# Editing a minibinder against an IS30 family transposase

The target is a bacterial IS30 family transposase, an enzyme that moves a mobile DNA element.

Target sequence, possibly one domain of the protein: MSQIHCIRKRKPGQHLKLADRKTLEYLYNQNLKRSKKEKLTQKELAKQLGWSEATLSRELRRGLVKQKSSDLTTYETYSSYVAQSNIQQNWERKGLELKIGNDHKLCSEIERLLLGEEMPSINRLRYSPEAIVMHFEKNGWPTATRICARTIYNYVEQEVFLNVTRKDLPRKGARKKRRYRRIEKRLSPPDKKRIEHRPEASELRKERGHWEMDCIESIKSDYTCLLTLVDRYSRECLIFKLRRQSQESVLRKINGLERKMGRKSFREKFKSITVDNGSEFLDWKNMEQSVLSKGKRTEIYYARAYSSWERGSNENLNGFIRYFIPKGTKLKSISAIEIKQLEEFINKYPRKILGGCSAENFHQAAA

The site spans helices, a strand and loops, mixing hydrophobic patches with many positively charged side chains. The binder is a helical protein of 74 residues.

Starting binder sequence: MSGRELYEEEKRELRRLARRAKRRVRERARREGGSPEALAWYEQAMWIIDQSVKMFYTPHMDLEEVEEVFEKLL

Computed backbone of the complex, before any changes:
């Protein structure tokens, strides 16, 4: 019965917020002070709040507290604090904890990050509870109140947040499913361009400038792909939407990056780039060759066909991207503006592997 | 024509497209009489044009994509 009642009564926007309870607290307790002629009925009070009478009646039962006047008569006031506490007790939880209930600023900021920025064609740009805590630790907490990620998970389960449910939390099991794999034998690269010739600094992840590059494919009816690059050291990423998964499309984006940066800066940023043997990456000579001058702008290396672990940074990035762009999404339908916004979000996202820093700020933390 | 000369030509065309798009946005906003809805659309349209120009240089958009965004906008 209780599960059925919760499901039936729960629709988008139907949960009372703490702000709603504080508004009720003010209005109800002021109404107690009115003369008999001016006193609002429960029906009239519900109308002022924009609530159903049933919602108001239920909420009053949750939060009414007996008081005594100086002449020993009794009356009832509504306390938003008591109402909030009774909701938490109904969850058979040990007791935490009304700490955040009084901290509207922190509660609001956590809810905003859990819900995330709405996007036209991809999933909302959400933070996990762990990321929220790491973000606050690195950038400053909004208030003096401190809670851990586990408490945030508990609050979502207890429905403390009006607009956030369990479905808005990261789906860890689903995220660990199989990534896009390239198992097929591909064209053999030249011996000099095989991964075993990659610089030791790249192999050991000792410095910036050694990248992994890959494509994320769309559905079969769509030739669009996402070209992804990730720095093996800092986890900085670049994400480009390509009309086609082709050598020309890849080369055009690499050339554009060099034109923006200049050859010297490009070579410093892209000391090496590791790819799989995909057909879009076979033109290693033109990928290495500067378009601004004579000479090379980078060094290209090829991973072995059956050794996907040699490019683990791309696997991690592509899995993270799939959080926002699930498999089965038609990539053509996602605007380049959204892709750029996602890239910026990922680069600012606090990463556990970076000690809570984002990729954007990791250089500063390492110094 | 070299790749560098082609890129310079694309930059010139980008500037022409952006100026034309902004002019058309202003004309449409004037025809709709300055309502709050027209002002909100005007500000959003100008932002989209400016972002598209920036994204040519980042280079998250090519010239064809910028043209498509401007056509869809107008």
């Amino acid at each position: 019965m209780s599960q059925i009642h919760c499901i039936r009564k729960r629709k988008p926007g139907q949960h009372l917020k703490l702000a709603d309870r504080k508004t009720l607290e003010y209005l109800y307790n002021q109404n107690l002070k009115r003369s008999k002629k001016e006193k609002l009925t429960q029906k009239e009070l519900a109308k002022q709040l924009g609530w159903s009478e049933a919602t108001l009646s239920r909420e009053l039962r949750r939060g009414l507290v007996k008081q005594k006047s100086s002449d020993l008569t009794t009356y009832e006031t509504y306390s938003s604090y008591v109402a909030q506490s009774n909701i938490q007790q109904n969850w058979e939880r040990k007791g935490l904890e009304l700490k955040i209930g009084n901290d509207h600023k922190l509660c609001s900021e956590i809810e905003r990050l859990l819900l995330g920025e709405e996007m036209p064609s991809i999933n909302r740009l959400r933070y996990s509870p762990e990321a929220i805590v790491m973000h606050f630790e690195k950038n400053g907490w909004p208030t003096a109140t401190r809670i851990c990620a586990r408490t945030i998970y508990n609050y979502v389960e207890q429905e403390v947040f009006l607009n956030v449910t369990r479905k808005d939390l990261p789906r860890k099991g689903a995220r660990k499913k199989r990534r896009y794999r390239r198992i097929e034998k591909r064209l053999s690269p030249p011996d000099k361009k095989r991964i075993e010739h990659r610089p030791e600094a790249s192999e050991l992840r000792k410095e910036r400038g050694h990248w992994e590059m890959d494509c994320i494919e769309s559905i079969k009816s769509d030739y669009t792909c996402l070209l992804t690059l990730v720095d093996r050291y800092s986890r900085e990423c670049l994400i480009f939407k390509l009309r086609r998964q082709s050598q020309e499309s890849v080369l055009r984006k690499i050339n554009g990056l060099e034109r923006k940066m200049g050859r010297k800066s490009f070579r410093e940023k892209f000391k090496s780039i590791t790819v799989d043997n995909g057909s879009e990456f076979l033109d290693w000579k033109n990928m290495e060759q500067s378009v601004l001058s004579k000479g090379k702008r980078t060094e290209i290396y090829y991973a072995r066909a059956y050794s996907s672990w040699e490019r683990g940074s791309n696997e991690n990035l592509n899995g993270f991207i799939r959080y926002f762009i699930p498999k089965g999404t038609k990539l053509k339908s996602i605007s380049a503006i959204e892709i750029k916004q996602l890239e910026e979000f990922i680069n600012k996202y606090p990463r556990k592997i970076l000690g809570g820093c984002s990729a954007e700020n990791f250089h500063q933390a390492a110094a | 024509m070299s790749g560098r000369e082609l890129y310079e030509e694309e930059k010139r065309e980008l500037r022409r497209l952006a100026r034309r798009a902004k002019r058309r946005v202003r004309e449409r906003a004037r025809r709709e009489g300055g309502s709050p809805e027209a002002l909100a659309w005007y500000e959003q349209a100008m932002w989209i044009i400016d972002q598209s120009v920036k994204m040519f240089y980042t280079p998250h958009m090519d010239l064809e994509e910028v043209e498509e965004v401007f056509e869809k906008l107008l």

Initially, the binder's first helix meets target R259, and its second covers target A336, I337 and K340. The following loop lies across target F240 and L257, while acidic binder residues pair with target R243. All structures and outcomes described here are predictions from a structural model, plausible but not verified by experiment. Each design is made from, and compared with, the best so far, called the incumbent.

Design 1. Y7->Q + D62->Y changes a first-helix tyrosine resting against target R259 and a loop aspartate that forms salt bridges with target R243 and R252. The pair is predicted to be severely damaging, so the starting design stays. No reliable bound arrangement emerges. Losing the aspartate's charge beside two arginines is a plausible cause, but the two edits cannot be separated.

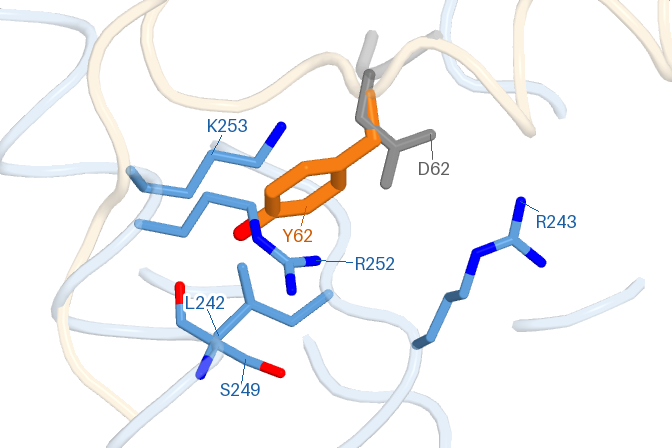
D62->Y is overlaid on the earlier pose near target R243 and R252, with the old side chain gray, the new one orange and target residues blue. Only one of the repeated predictions is pictured each time, with dashes for its possible hydrogen bonds; the text follows the consensus of the predictions, so the two can differ.

Design 2. G3->E + P59->Q replaces a first-helix glycine that grazes target R259 and a loop proline that contacts target F240, G256 and L257, its backbone hydrogen-bonded to K253. Predicted affinity rises, and both edits carry forward. E3 forms a salt bridge with R259, while Q59 keeps the proline's partners except F240. At target R243, binder E65 gains a contact and E68 loses its salt bridge. The new charge pair, a less constrained loop, or both could account for the gain.

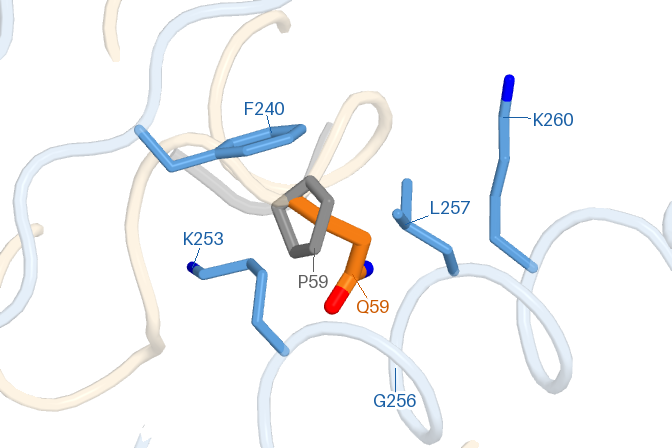
P59->Q is shown with target F240, K253, G256, L257 and K260.

Design 3. H60->D alters the loop histidine that lies against target F240, K340 and E343 and hydrogen-bonds to E343. The edit is expected to hurt greatly and is dropped. The model cannot place this binder with confidence. Aspartate is shorter, lacks the ring and normally cannot donate a side-chain hydrogen bond, so it probably loses the histidine's fit, and it may also repel E343.

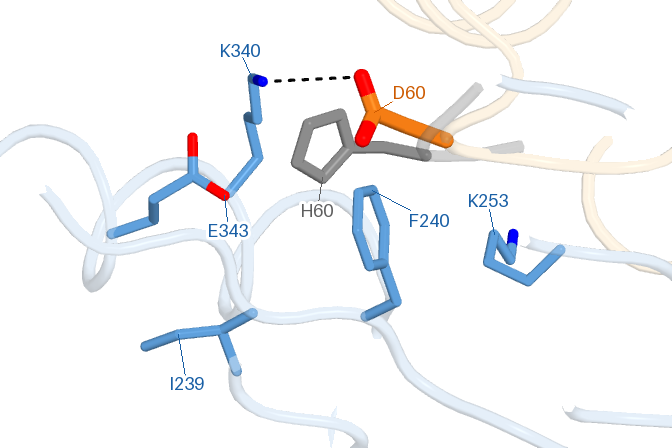
H60->D is shown among target F240, K340 and E343.

Design 4. T58->Y + H60->N changes that same histidine, with its bond to target E343, and a threonine ending the second helix that only brushes target F240, L257 and K340. This design comes out far behind in the prediction, leaving the incumbent in place. Its position on the target is uncertain. Asparagine can donate a hydrogen bond but may lack the reach, and tyrosine may crowd the site; either could be responsible.

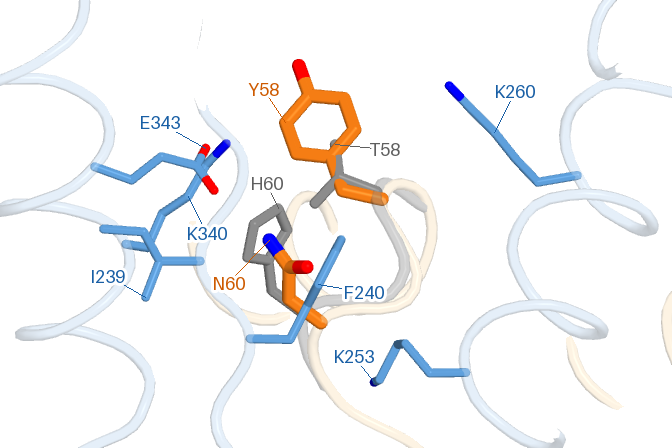
T58->Y + H60->N is overlaid on the earlier pose near target F240, K260, K340 and E343.

Design 5. E65->N shortens and neutralizes a third-helix glutamate lying against target R243. It is predicted to impair binding and is not kept. N65 makes only marginal contact with the arginine. Glutamate's length and negative charge probably both suit this spot, even without a direct salt bridge.

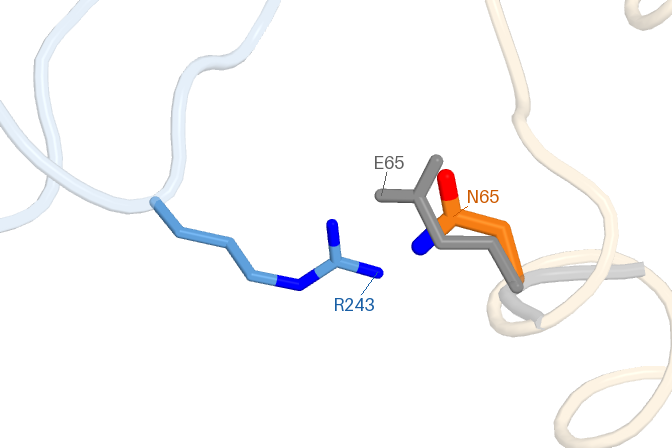
E65->N is shown beside target R243.

Design 6. T58->I replaces the small polar threonine at the fringe of target F240, L257 and K340 with a larger, nonpolar residue. Predicted affinity falls sharply, and threonine stays. There is no dependable complex to inspect. The hydroxyl may stabilize the end of the helix, or there may be little room for extra bulk, and either reading also fits the earlier tyrosine.

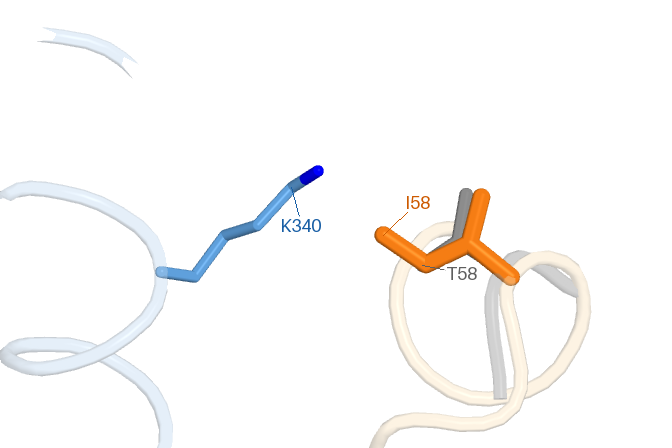
T58->I is overlaid on the earlier pose beside target K340.

Design 7. Q51->F + T58->I repeats the edit at the lightly engaged threonine and also changes a second-helix glutamine that touches target I337. The combination is predicted to be very damaging and is discarded. Again the binder has no convincing placement. Since T58->I alone does similar harm, we learn only that phenylalanine fails to rescue it.

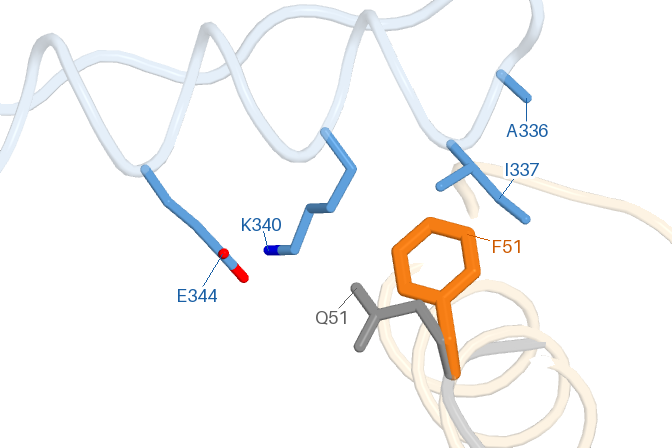
Q51->F is overlaid on the earlier pose near target A336, I337, K340 and E344.

Design 8. H60->S + M61->I edits adjacent loop residues: the histidine contacting target F240, K340 and E343, and a methionine covering target A336 and I337. Together they are expected to hurt badly, so neither is kept. The model offers no trustworthy contacts. Serine is probably too small to stand in for histidine, although the branched isoleucine could also contribute.

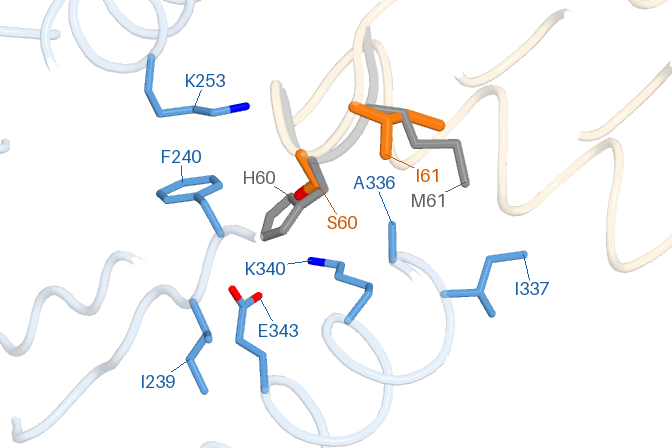
H60->S + M61->I is overlaid on the earlier pose near target F240, A336, I337 and E343.

Design 9. H60->Y puts a larger aromatic ring where histidine meets target F240 and K340 and hydrogen-bonds to E343. It comes out far behind in the prediction, and histidine remains. Yet Y60 retains those partners and adds a hydrogen bond to K340. Elsewhere, binder E3 reaches target V291, and E68 regains its salt bridge with target R243 as E65 loses contact. These contacts do not explain the result, though all the edits at position 60 are consistent with a need for histidine's particular size and geometry.

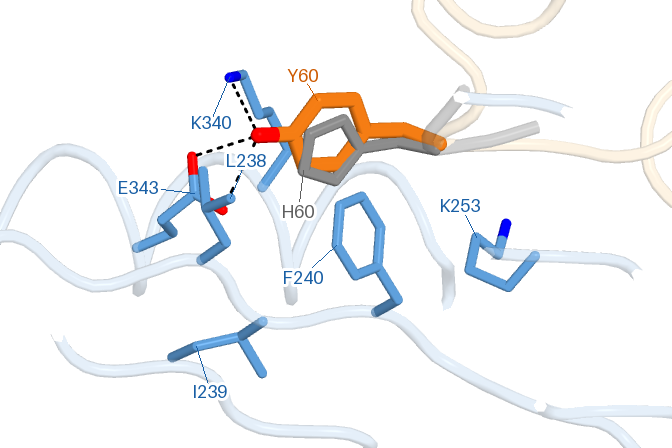
H60->Y is shown with target I239, F240, K340 and E343.

Design 10. E65->L makes the third-helix glutamate beside target R243 hydrophobic. This is predicted to impair binding severely, and the incumbent stands. No bound arrangement can be trusted. Like asparagine, leucine removes a negative charge near the arginine, and its complete lack of side-chain polarity may explain the larger penalty.

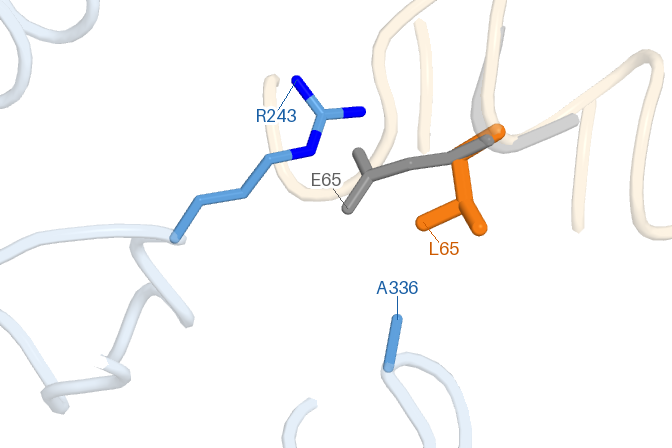
E65->L is shown with target R243 and A336.

Design 11. M55->I exchanges a flexible second-helix methionine, which sits on target A336, I337 and K340, for a branched hydrophobic residue. The edit is predicted to be advantageous and joins the incumbent. I55 touches the same residues, while binder E3, T58 and Q59 gain contacts with target V291, K340 and K260, respectively. Binder H60 loses its packing against target E343 but keeps the hydrogen bond. The more compact side chain may let the whole binder settle more favorably.

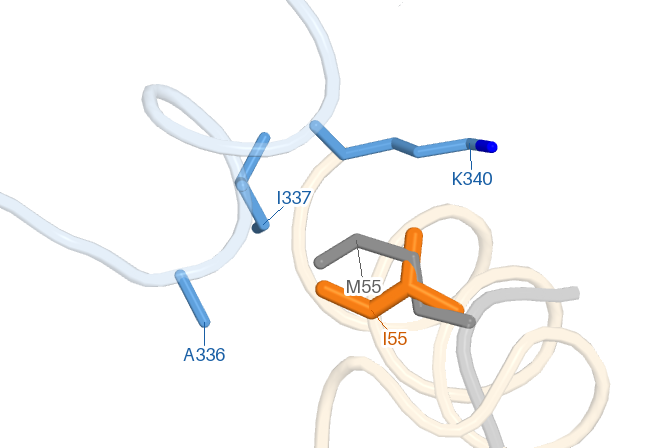
M55->I is shown against target A336, I337 and K340.

Design 12. Q51->I + S52->F makes two polar second-helix residues hydrophobic; the glutamine rests on target I337 and the serine just skims it. Predicted affinity falls steeply, and both edits are dropped. The model leaves the binding arrangement unresolved. Phenylalanine may be too bulky in serine's place, or glutamine's polar tip may matter, but neither edit is tested alone.

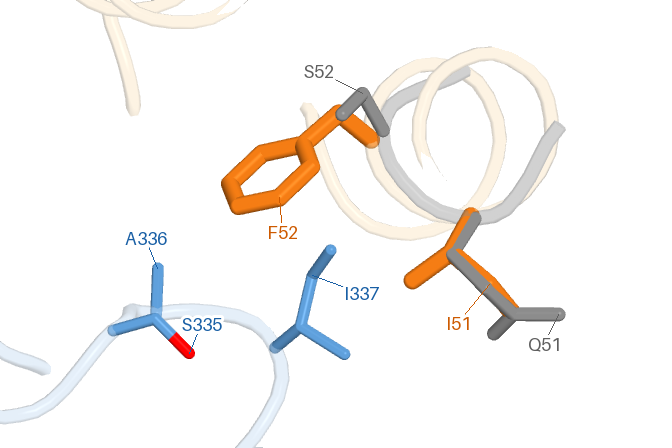
Q51->I + S52->F is overlaid on the earlier pose near target S335, A336 and I337.

Design 13. Q59->A trims the loop glutamine that contacts target G256, L257 and K260 and hydrogen-bonds through its backbone to K253. This is predicted to improve binding, giving a new incumbent. A59 gives up G256 but keeps the rest, and the backbone of binder F56 gains a hydrogen bond to target K260. A methyl group seems sufficient here, and removing the longer chain may let the lysine approach the binder's backbone.

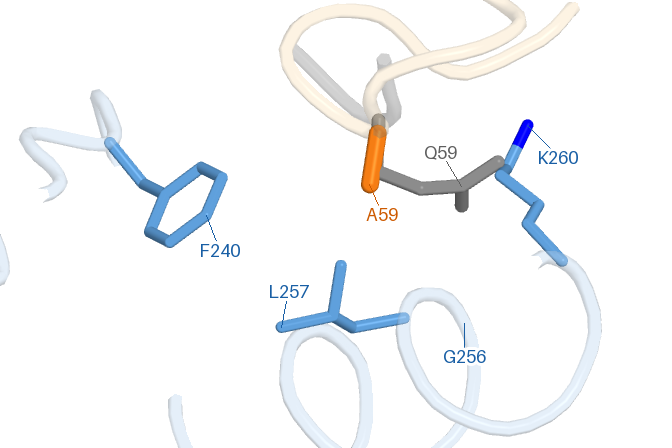
Q59->A is shown with target F240, G256, L257 and K260.

Design 14. I48->V + A59->G shrinks a second-helix isoleucine at the edge of target I337 and the alanine that meets target K253, L257 and K260. The pair is predicted to be tolerated, with essentially no change, so the incumbent is retained. V48 remains peripheral, and G59 loses the packing against L257 and K260 but preserves the backbone bond to K253. This suggests that the backbone matters most at position 59, although the two edits could offset each other.

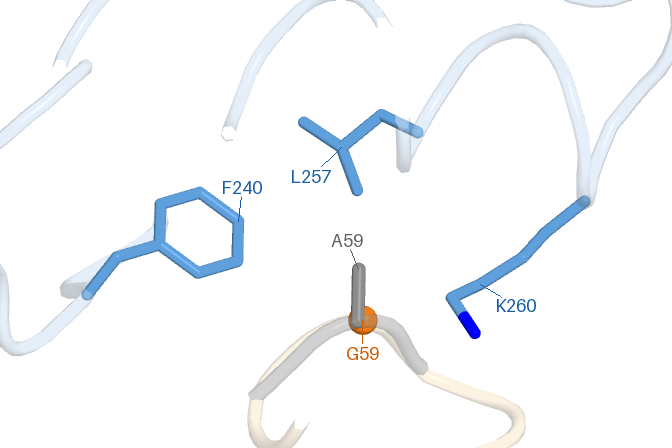
A59->G is shown with target F240, L257 and K260.

Design 15. T58->E introduces a negative charge at the end of the second helix, where threonine now leans on target K340. The design comes out behind in the prediction and is set aside. E58 forms a salt bridge with K340 but also lies close to target E344. Repulsion may outweigh the attraction, and, as with the other replacements here, losing threonine's compact polar side chain may carry its own cost.

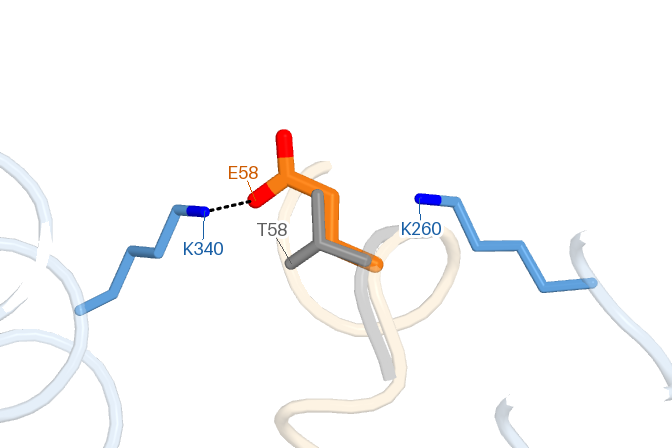
T58->E is shown with target K260 and K340.

Design 16. A59->P restores the original proline where alanine touches target L257 and K260 and makes the backbone bond to K253. The edit is predicted to be strongly damaging, so alanine stays. P59 keeps those interactions, but binder M61 loses contact with target I337. That small change hardly explains so large an effect. Since glutamine, alanine and glycine are all accommodated, proline's rigid ring may strain the loop.

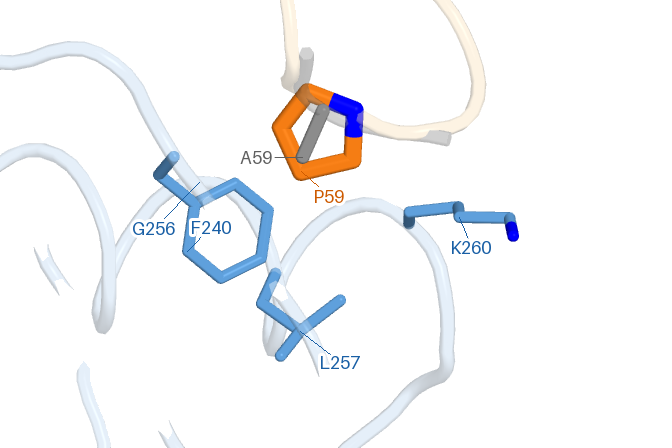
A59->P is shown with target F240, G256, L257 and K260.

The overall best is design 13, which carries G3->E + M55->I + P59->A relative to the start. It comes out far ahead of the starting design in the prediction, and its interface is modelled with confidence.

Final binder sequence: MSERELYEEEKRELRRLARRAKRRVRERARREGGSPEALAWYEQAMWIIDQSVKIFYTAHMDLEEVEEVFEKLL

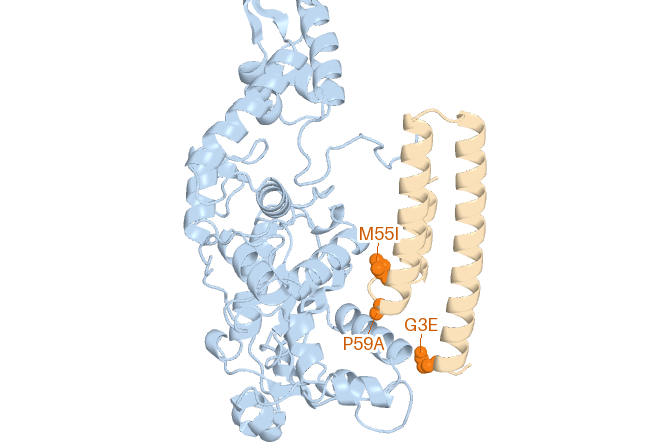
The final complex is shown with the target pale blue, the binder pale orange and side chains that differ from the start as orange spheres.

The predictions favor a binder whose loop is anchored by histidine at position 60, which lies against target F240 and K340 and hydrogen-bonds to E343 and the backbone of I239. Beside it, they favor a small residue such as alanine at 59 and threonine at 58, with binder backbone hydrogen bonds to target K253 and K260. The target patch around A336 and I337 suits a compact hydrophobic isoleucine at binder position 55, supported by W47, Q51 and M61.

At the edges, the favored design sets acids against the target's arginines. Binder E3, alongside Y7, meets R259, while D62, E64 and E68 form salt bridges with R243. Nearby E65 is also best left acidic. The predictions argue against replacing H60, placing proline at 59, enlarging T58, or adding a charge that gains one partner while approaching a like charge. Designs with extra hydrophobic residues at 51 and 52 also fare poorly, though that evidence comes only from combined edits.